Binder design against a Clostridium FadR/GntR family transcriptional regulator

The target is a FadR/GntR family transcriptional regulator from Clostridium sp., possibly just one domain of it: MEKQEKAYKGVIEYFKNRIMAGELRPGEKLPPEREIAQMLEVSRNSVREALRIMDMTGVISSQQGSGNYITCEFQKSIAETMGMMFAMSQINYQQISQIRYALEQQAFALAVEQASESQMEALEELVKRLDRSMDEQENARIDKQIHFTLALASGNVLLLNILEACSGVIDT

The starting minibinder is: DEDEEEEEMEEEVQSFISDFYEKIDKFLEKLDEDDDDDDDEEDEERRRRKRRVFSAVARHLARYLYRLFMMAWPEKKQ

Backbone model:
Amino acid sequence: MEKQEKAYKGVIEYFKNRIMAGELRPGEKLPPEREIAQMLEVSRNSVREALRIMDMTGVISSQQGSGNYITCEFQKSIAETMGMMFAMSQINYQQISQIRYALEQQAFALAVEQASESQMEALEELVKRLDRSMDEQENARIDKQIHFTLALASGNVLLLNILEACSGVIDT
Amino acid sequence: DEDEEEEEMEEEVQSFISDFYEKIDKFLEKLDEDDDDDDDEEDEERRRRKRRVFSAVARHLARYLYRLFMMAWPEKKQ
């Protein structure tokens, strides 16, 4: 029991270190479970547990029949937790909106300072499309893209992931 | 009673939106002041474009936040 818990943590640490070293990037496929187990000299059960945890936290995506891929889509894990808090009445729409207000404000301020030329061009085009459009569904999509582009231009990945998670909870 | 509650809600939301505009406007004004040291006409046009783009973004963001707060307000939630 204790040995198995250490083994699966070692697997997670191994992949974390390779991601931090730039040796594994989003989109890359991990080796099969058996190969990982052989390489790290751990049981296949320990590898399976490690991969399940990495999938739950957003480090990888397990695609049935296709394998495990590095994704680093942490906003999904945050959104699932916020969704559970919402369903259990631990938080409400007003509280989510208050957080979003503060983060959107900061994202705007940072983006004004840091947006690249291509991000500025994207924002300009999105605003022009929004000004021309009378379709409420298209406008909602354009608004979403504006918020995403602002958050990305802020250069703050945590801010981006939290804002994306807030959108996911409201959309649900 | 319900009209009074709805008015109070709208005033509170409008206060948040007014605060947002005030902070953004001050930030954008500061950008114009900081760029006076630049003699290059291309740099001036770039700053002018930047202000235009982000002013438009701020207007749309404010409209979005207004809708978000109005939708999220507990008295209106279904």
């Amino acid at each position: 029991m204790e040995k198995q818990e250490k083994a699966y943590k070692g697997v997670i640490e191994y992949f974390k270190n390779r991601i931090m070293a730039g040796e594994l990037r989003p989109g890359e496929k991990l080796p099969p479970e058996r190969e990982i187990a052989q390489m790290l000299e751990v049981s296949r059960n320990s590898v399976r547990e490690a991969l399940r945890i990495m999938d739950m936290t957003g480090v990888i995506s397990s695609q049935q029949g296709s394998g495990n891929y590095i994704t680093c889509e942490f906003q999904k894990s945050i959104a699932e937790t916020m969704g559970m808090m919402f369903a259990m009445s631990q938080i409400n729409y007003q509280q989510i909106s208050q957080i979003r207000y503060a983060l959107e404000q900061q994202a705007f301020a940072l983006a004004v300072e840091q947006a690249s030329e291509s991000q500025m061009e994207a924002l300009e085009e999105l605003v022009k499309r929004l000004d021309r459009s009378m379709d409420e569904q298209e406008n909602a999509r354009i608004d979403k893209q504006i918020h995403f582009t602002l958050a990305l231009a802020s250069g703050n990945v945590l801010l981006l992931n939290i804002l994306e998670a807030c959108s996911g909870v409201i959309d649900t | 009673d319900e009209d009074e509650e709805e008015e109070e809600m709208e005033e509170e939301v409008q206060s948040f939106i007014s605060d947002f505009y005030e902070k953004i406007d001050k930030f954008l004004e500061k950008l114009d002041e900081d760029d006076d040291d630049d003699d290059d006409e291309e740099d001036e046009e770039r700053r002018r474009r930047k202000r235009r783009v982000f002013s438009a973004v701020a207007r749309h963001l404010a409209r979005y936040l207004y809708r978000l707060f109005m939708m999220a307000w507990p008295e209106k939630k279904q």

All structures and effects on binding here are computed estimates, untested by experiment.

Problem. Is the K23A+F27L+M71F variant predicted to bind the target better than the starting design?

Solution. No, predicted binding is essentially unaltered. In the binder's first helix, Ala23 grazes target Gln105 as Lys23 did, and Leu27 takes over from Phe27 against target Ala109. In the second helix, Phe71 loses Met71's faint contact with target Ile170. The starting design remains the running best.

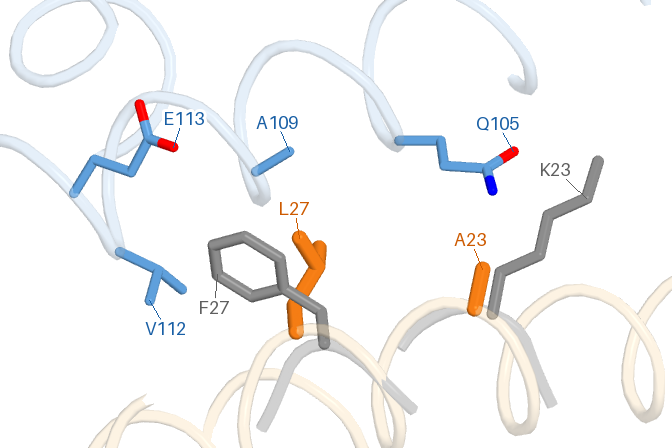
F27L and K23A near target Gln105, Ala109, Val112 and Glu113, with old side chains gray, new ones orange and target residues blue. In every panel, a dashed line is a polar contact in that particular model; the text counts only contacts that most of the models share.

Problem. If we make K23R+L68A+M71Q, do we lose predicted affinity?

Solution. No, it is kept. Binder Arg23 rests more fully on target Gln105, while Ala68, in the second helix, gives up leucine's packing against target Ser97, Arg100 and Ile170. Binder Gln71 finds no lasting partner. Either the lost packing matters little or the gain offsets it. The edits are dropped.

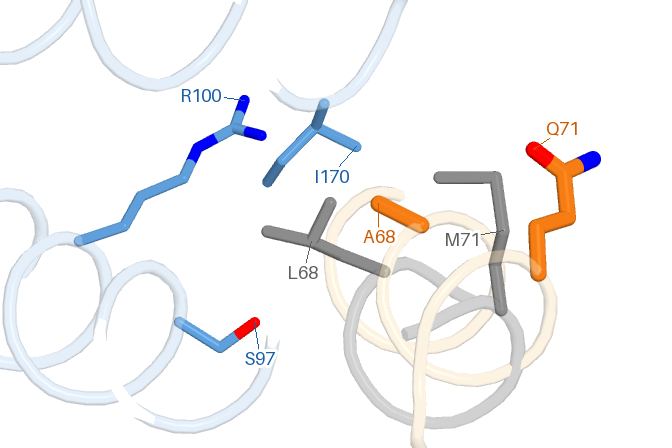
L68A and M71Q beside target Ser97, Arg100 and Ile170.

Problem. Say whether F16M+F20Q+F54R raises predicted binding.

Solution. It doesn't; it lowers it sharply, and the variant cannot be placed reliably on the target. Previously, the binder's first-helix Phe16 and Phe20 made backbone hydrogen bonds with target Tyr101, and second-helix Phe54 nestled among target Phe108, Ala111, Val112, Leu123 and Leu150. Burying a charge in that hydrophobic pocket is probably costly, but the edits cannot be judged separately. We keep the starting design.

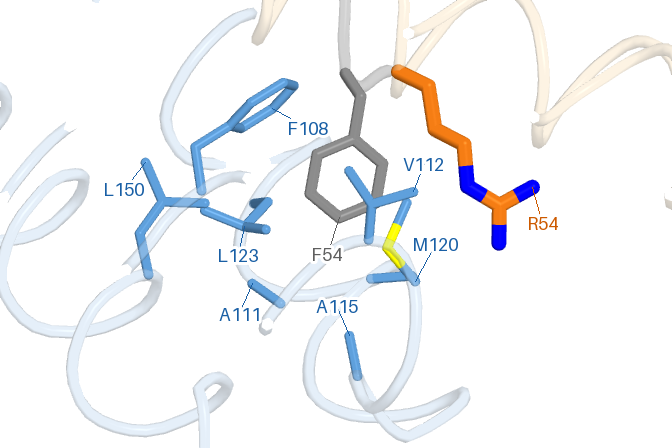
F54R with target Phe108, Ala111, Val112, Leu123 and Leu150.

Problem. Does the F20R+R46Y+F54A variant enhance modelled binding?

Solution. No, it reduces it. Binder Arg20 only brushes target Tyr101 and Gln105, where phenylalanine lay snugly, and Ala54 no longer engages the pocket. Second-helix Tyr46 stays as marginal to target Glu117 as arginine was. The binder shifts, losing its packing on target Ala109, Val112 and Met120 through Phe27, Leu31 and Arg49. Both setbacks replace Phe20 and Phe54, suggesting that at least one is an anchor. This variant is discarded.

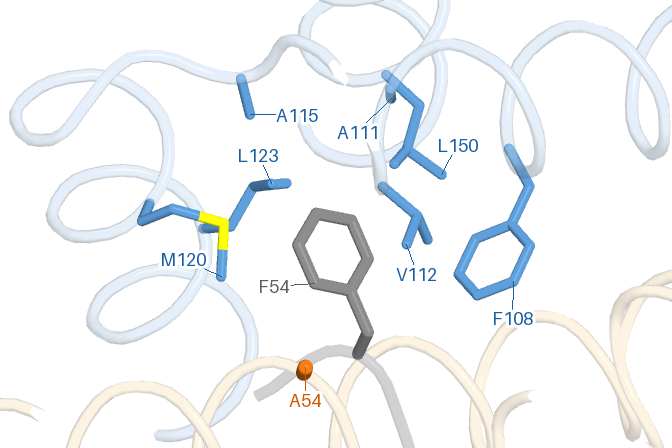
F54A with target Phe108, Ala111, Val112, Leu123 and Leu150.

Problem. If we make L61R, is affinity expected to drop?

Solution. Yes, predicted affinity falls. Leu61, midway along the binder's second helix, lies against target Glu104 and His147. Arginine forms a salt bridge with Glu104 and hydrogen bonds with target His147 and the Asp143 backbone. However, it also brings its charge near target Arg100 and against hydrophobic Ile146 and Leu150. Repulsion and the cost of shedding water plausibly outweigh the new bonds. Leucine stays.

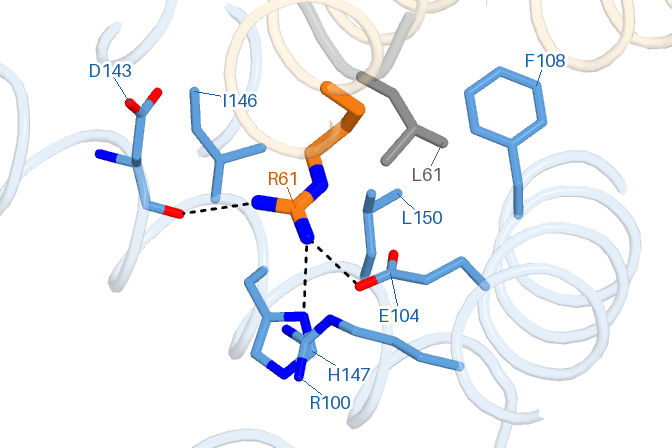
L61R among target Arg100, Glu104, Asp143, Ile146, His147 and Leu150.

Problem. Say whether L61M raises computed binding.

Solution. It doesn't; computed binding is flat. Binder Met61 keeps leucine's contacts with target Glu104 and His147 and reaches Phe108 and Leu150, while binder Tyr64 stops packing against target Arg100. Since methionine is tolerated and arginine is not, the site seems to prefer an uncharged, hydrophobic side chain. The running best is unchanged.

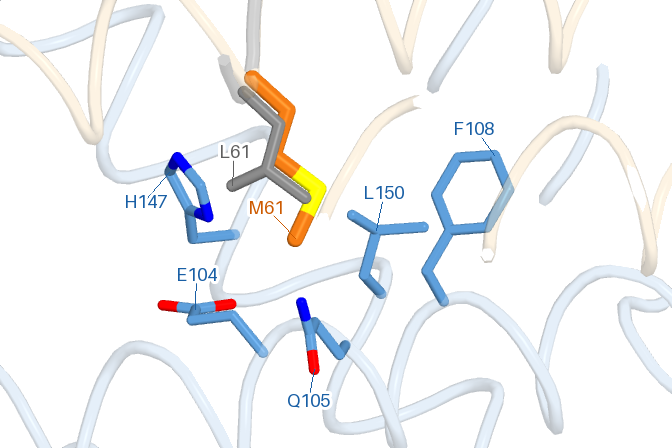
L61M among target Glu104, Phe108, His147 and Leu150.

Problem. Is the F27E variant predicted to enhance binding?

Solution. Yes, it enhances predicted binding. Binder Glu27 retains the contact with target Ala109 and adds one with Phe108, presumably through the carbons of its side chain. Yet it also approaches the like charge of target Glu113, so the contacts do not fully explain the gain. F27E is carried forward in the new running best.

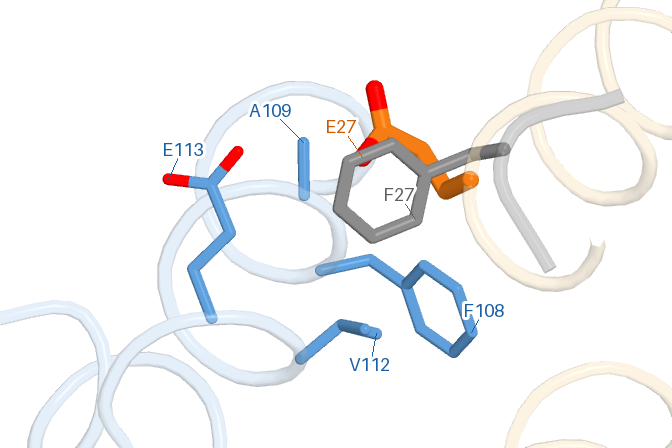
F27E beside target Phe108, Ala109 and Glu113.

Problem. If we make L28I+K50Y+H60R, do we lose modelled affinity?

Solution. No, it holds. The binder's first-helix Ile28 meets target Phe108 just as leucine did. In the second helix, Tyr50 trades lysine's hydrogen bond to the target Val112 backbone for one to Glu117. Binder Arg60 gives up histidine's contacts with target Val127 and Asp131 but forms a salt bridge with Asp143. These exchanges may roughly cancel, and none is adopted here.

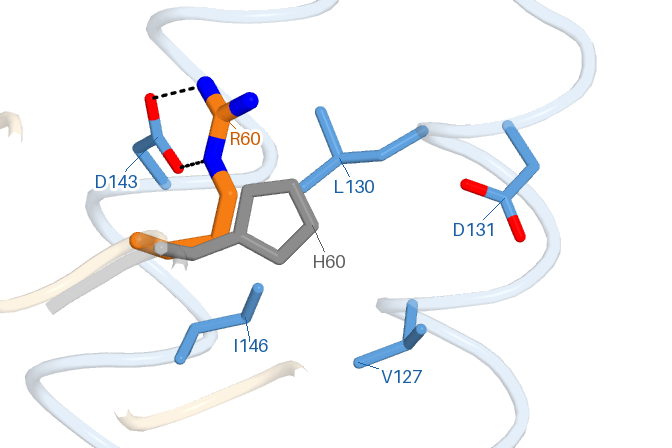
H60R near target Val127, Leu130, Asp131 and Asp143.

Problem. Say whether H60R+E75Q+K76A raises predicted binding.

Solution. It doesn't; the prediction is level. Binder Arg60 again exchanges target Asp131 for Asp143. In the loop after the second helix, Gln75 still leans on target Tyr93 but loses glutamate's hydrogen bond to its backbone, and Ala76 largely lets go of target Gln94. The running best stands.

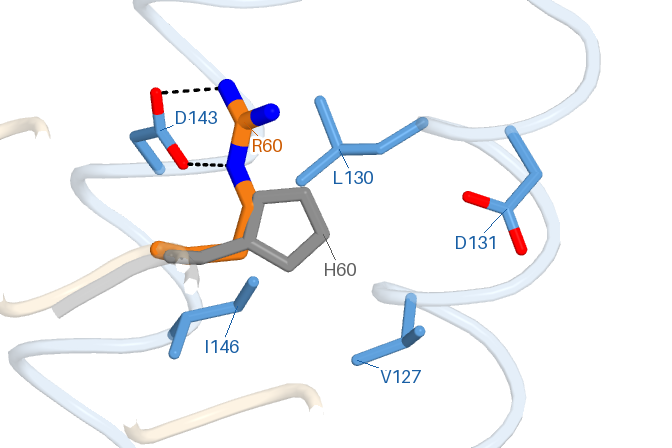
H60R with target Leu130, Asp131 and Asp143.

Problem. Does the K76A variant enhance computed binding?

Solution. No, computed binding is unaltered. Shortening this binder loop residue removes most of its contact with target Gln94. Elsewhere, binder Asp19 gains a hydrogen bond to target Tyr101, and binder Arg46 a salt bridge to target Glu117. The lysine appears dispensable, but with no gain it stays.

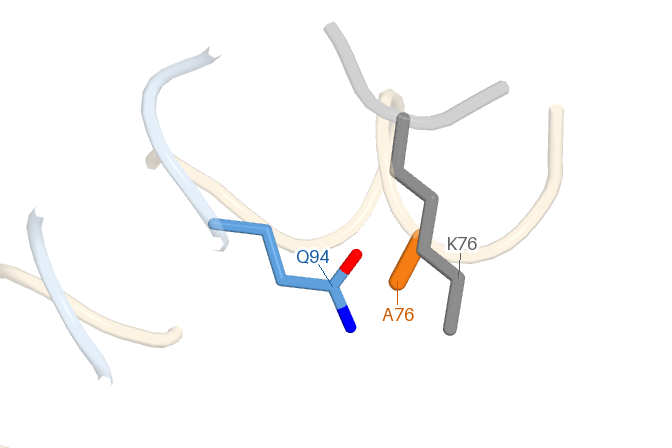
K76A beside target Gln94.

Problem. If we make F16T+L28I+E75Q, do we lose predicted affinity?

Solution. No, we gain it. Binder Thr16 keeps the backbone hydrogen bond with target Tyr101 and now packs against that residue too. Binder Ile28 stays on target Phe108, while Gln75 leaves target Tyr93. Binder Phe20 and Ile24 gain contacts with target Glu104 and Gln105 respectively, and binder Glu27 is no longer close to target Glu113. The first helix may be better seated, though no single edit can be credited. All three enter the running best.

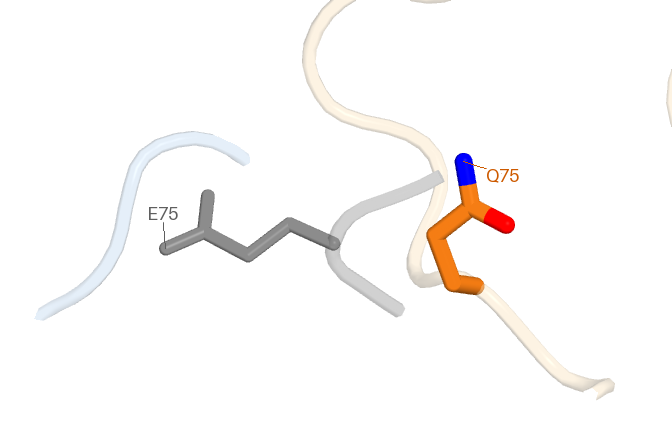
E75Q, with the old binder laid onto the new pose and no target residue near enough to draw.

Problem. Say whether I24N+V53I+L65M raises modelled binding.

Solution. It does. The binder's first-helix Asn24 retains isoleucine's contact with target Phe108 but not with Gln105. In the second helix, the slightly larger Ile53 covers target Met120, Leu123 and Glu124, as valine did, and Met65 extends from target Tyr101 to Arg100. Binder Pro74 also settles on target Gln94. Fuller packing may account for the predicted gain, which belongs to the set. This becomes the running best.

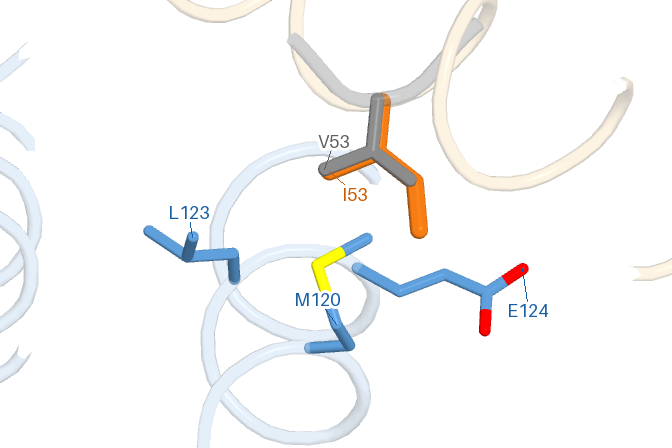
V53I against target Met120, Leu123 and Glu124.

Problem. Is the K50Y variant expected to enhance binding?

Solution. No, predicted binding is about the same. Binder Tyr50 keeps lysine's contact with target Met120 and again moves the hydrogen bond from the target Val112 backbone to Glu117. Both side chains combine a nonpolar body with a hydrogen-bonding tip, which may make them interchangeable here. Lysine is retained.

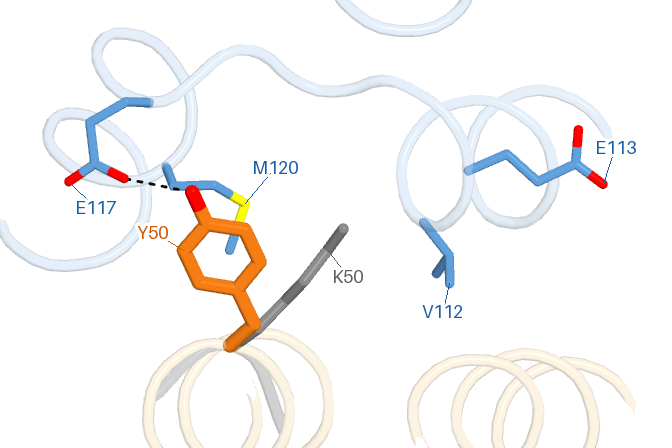
K50Y near target Val112, Glu117 and Met120.

Problem. If we make D19M+F54L+Y64T, do we lose computed affinity?

Solution. No, it is kept. Binder Leu54 still contacts target Phe108, Val112 and Met120, though no longer Ala111 or Leu123, suggesting that a fairly large hydrophobic side chain can suffice without a ring. First-helix Met19 is as peripheral to target Tyr101 as aspartate was. Second-helix Thr64 stays on target His147 and switches its hydrogen bond from target Arg100 to Asp143. The edits are not carried forward.

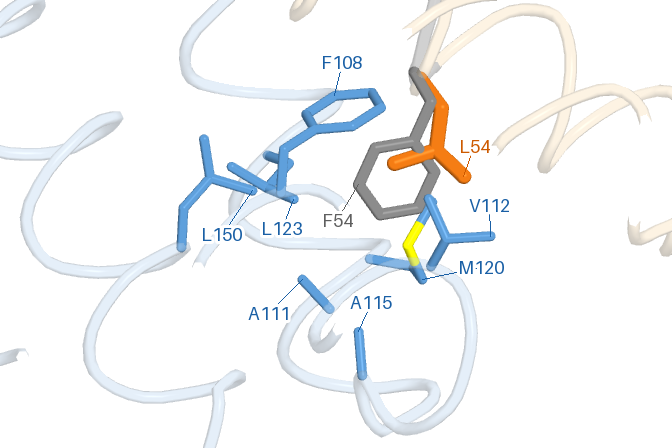
F54L with target Phe108, Ala111, Val112, Met120 and Leu123.

Problem. Say whether H60R alone raises predicted binding.

Solution. It doesn't; predicted binding is flat. Binder Arg60 rests on target Leu130 like histidine and adds a salt bridge with target Asp143, but binder Arg67 loses its own bridge to that aspartate. The new pairing seems merely to replace the old. Histidine stays.

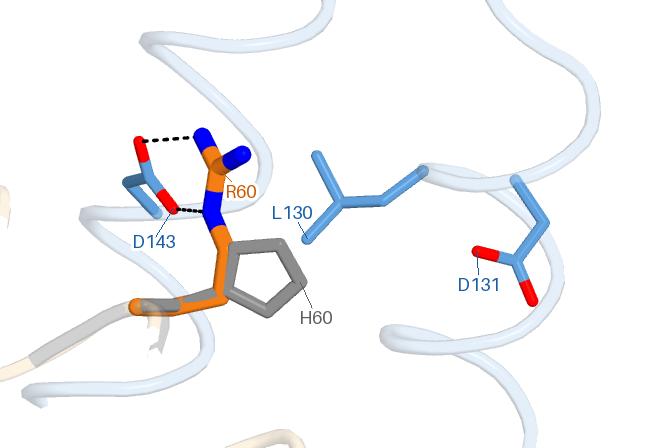
H60R beside target Leu130 and Asp143.

Problem. Does the I28F+K50P+A56L variant enhance modelled binding?

Solution. No, it greatly reduces it. Binder Phe28 leaves target Phe108 and just skims Val112. Second-helix Leu56 makes poorer contact with target Val127 than alanine did. Binder Pro50 stays on target Met120 but loses the hydrogen bond to Val112, as tyrosine did without harm. Proline may distort the helix, or the bulkier residues may push it out of place; the trial cannot distinguish these. Further away, binder Thr16 and Phe20 lose their backbone hydrogen bonds with target Tyr101. The running best is retained.

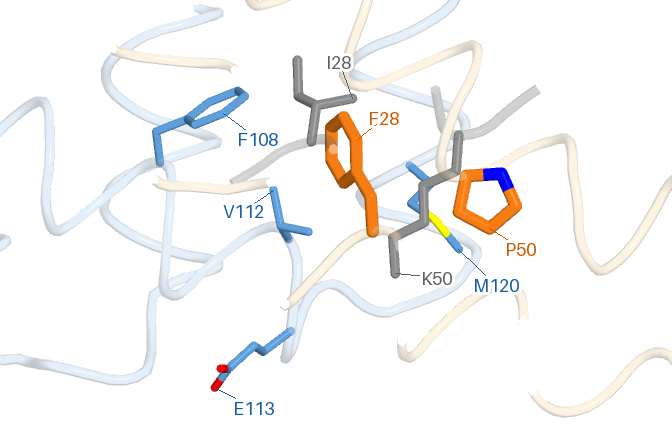
K50P and I28F near target Phe108, Val112 and Met120.

Problem. If we make K23L, do we lose predicted affinity?

Solution. No, it is kept. Binder Leu23 lies against target Gln105 as lysine did, and binder His60 picks up target Val127. Alanine and arginine were also tolerated alongside other edits, so position 23 appears permissive. The edit is not adopted.

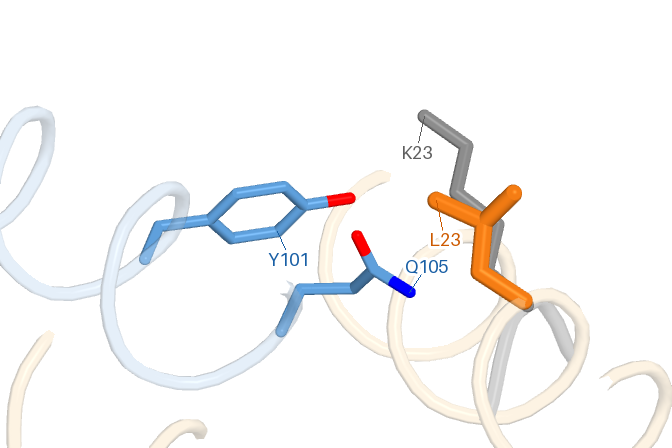
K23L beside target Tyr101 and Gln105.

The best design overall carries F16T+I24N+F27E+L28I+V53I+L65M+E75Q. It is predicted to bind far better than the start, with a confidently modelled interface: DEDEEEEEMEEEVQSTISDFYEKNDKEIEKLDEDDDDDDDEEDEERRRRKRRIFSAVARHLARYMYRLFMMAWPQKKQ

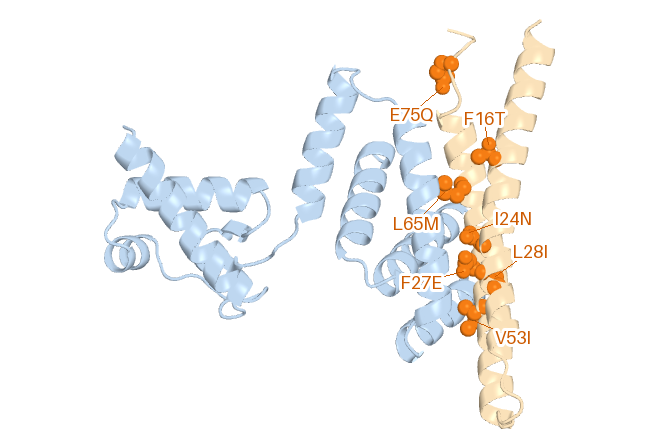
The final complex, with the target pale blue, the binder pale orange and side chains that differ from the start as orange spheres.

What does this target want? The predictions favor a second helix that lays hydrophobic side chains over target Phe108, Val112, Met120, Leu123 and Leu150: phenylalanine or leucine at binder position 54, leucine or methionine at 61, and Ile53 and Val57 alongside. They also favor a first helix held against target Tyr101 by Thr16 and Phe20, with Asn24, Glu27 and Ile28 meeting target Phe108. Binder Met65 bridges target Arg100 and Tyr101. Most of these preferences come from combined edits; among the adopted ones, only F27E was tried alone.

Around this core, binder Arg49 pairs with target Glu117 and Glu124, and binder Arg67 with target Asp143, but further salt bridges do not reliably improve predicted binding. Binder positions 23, 50, 60 and 76 accept some substitutions without benefit. The predictions argue against arginine at 61, against replacing both Phe20 and Phe54 with polar or tiny residues, and against combining a helix proline at 50 with extra bulk at 28 and 56.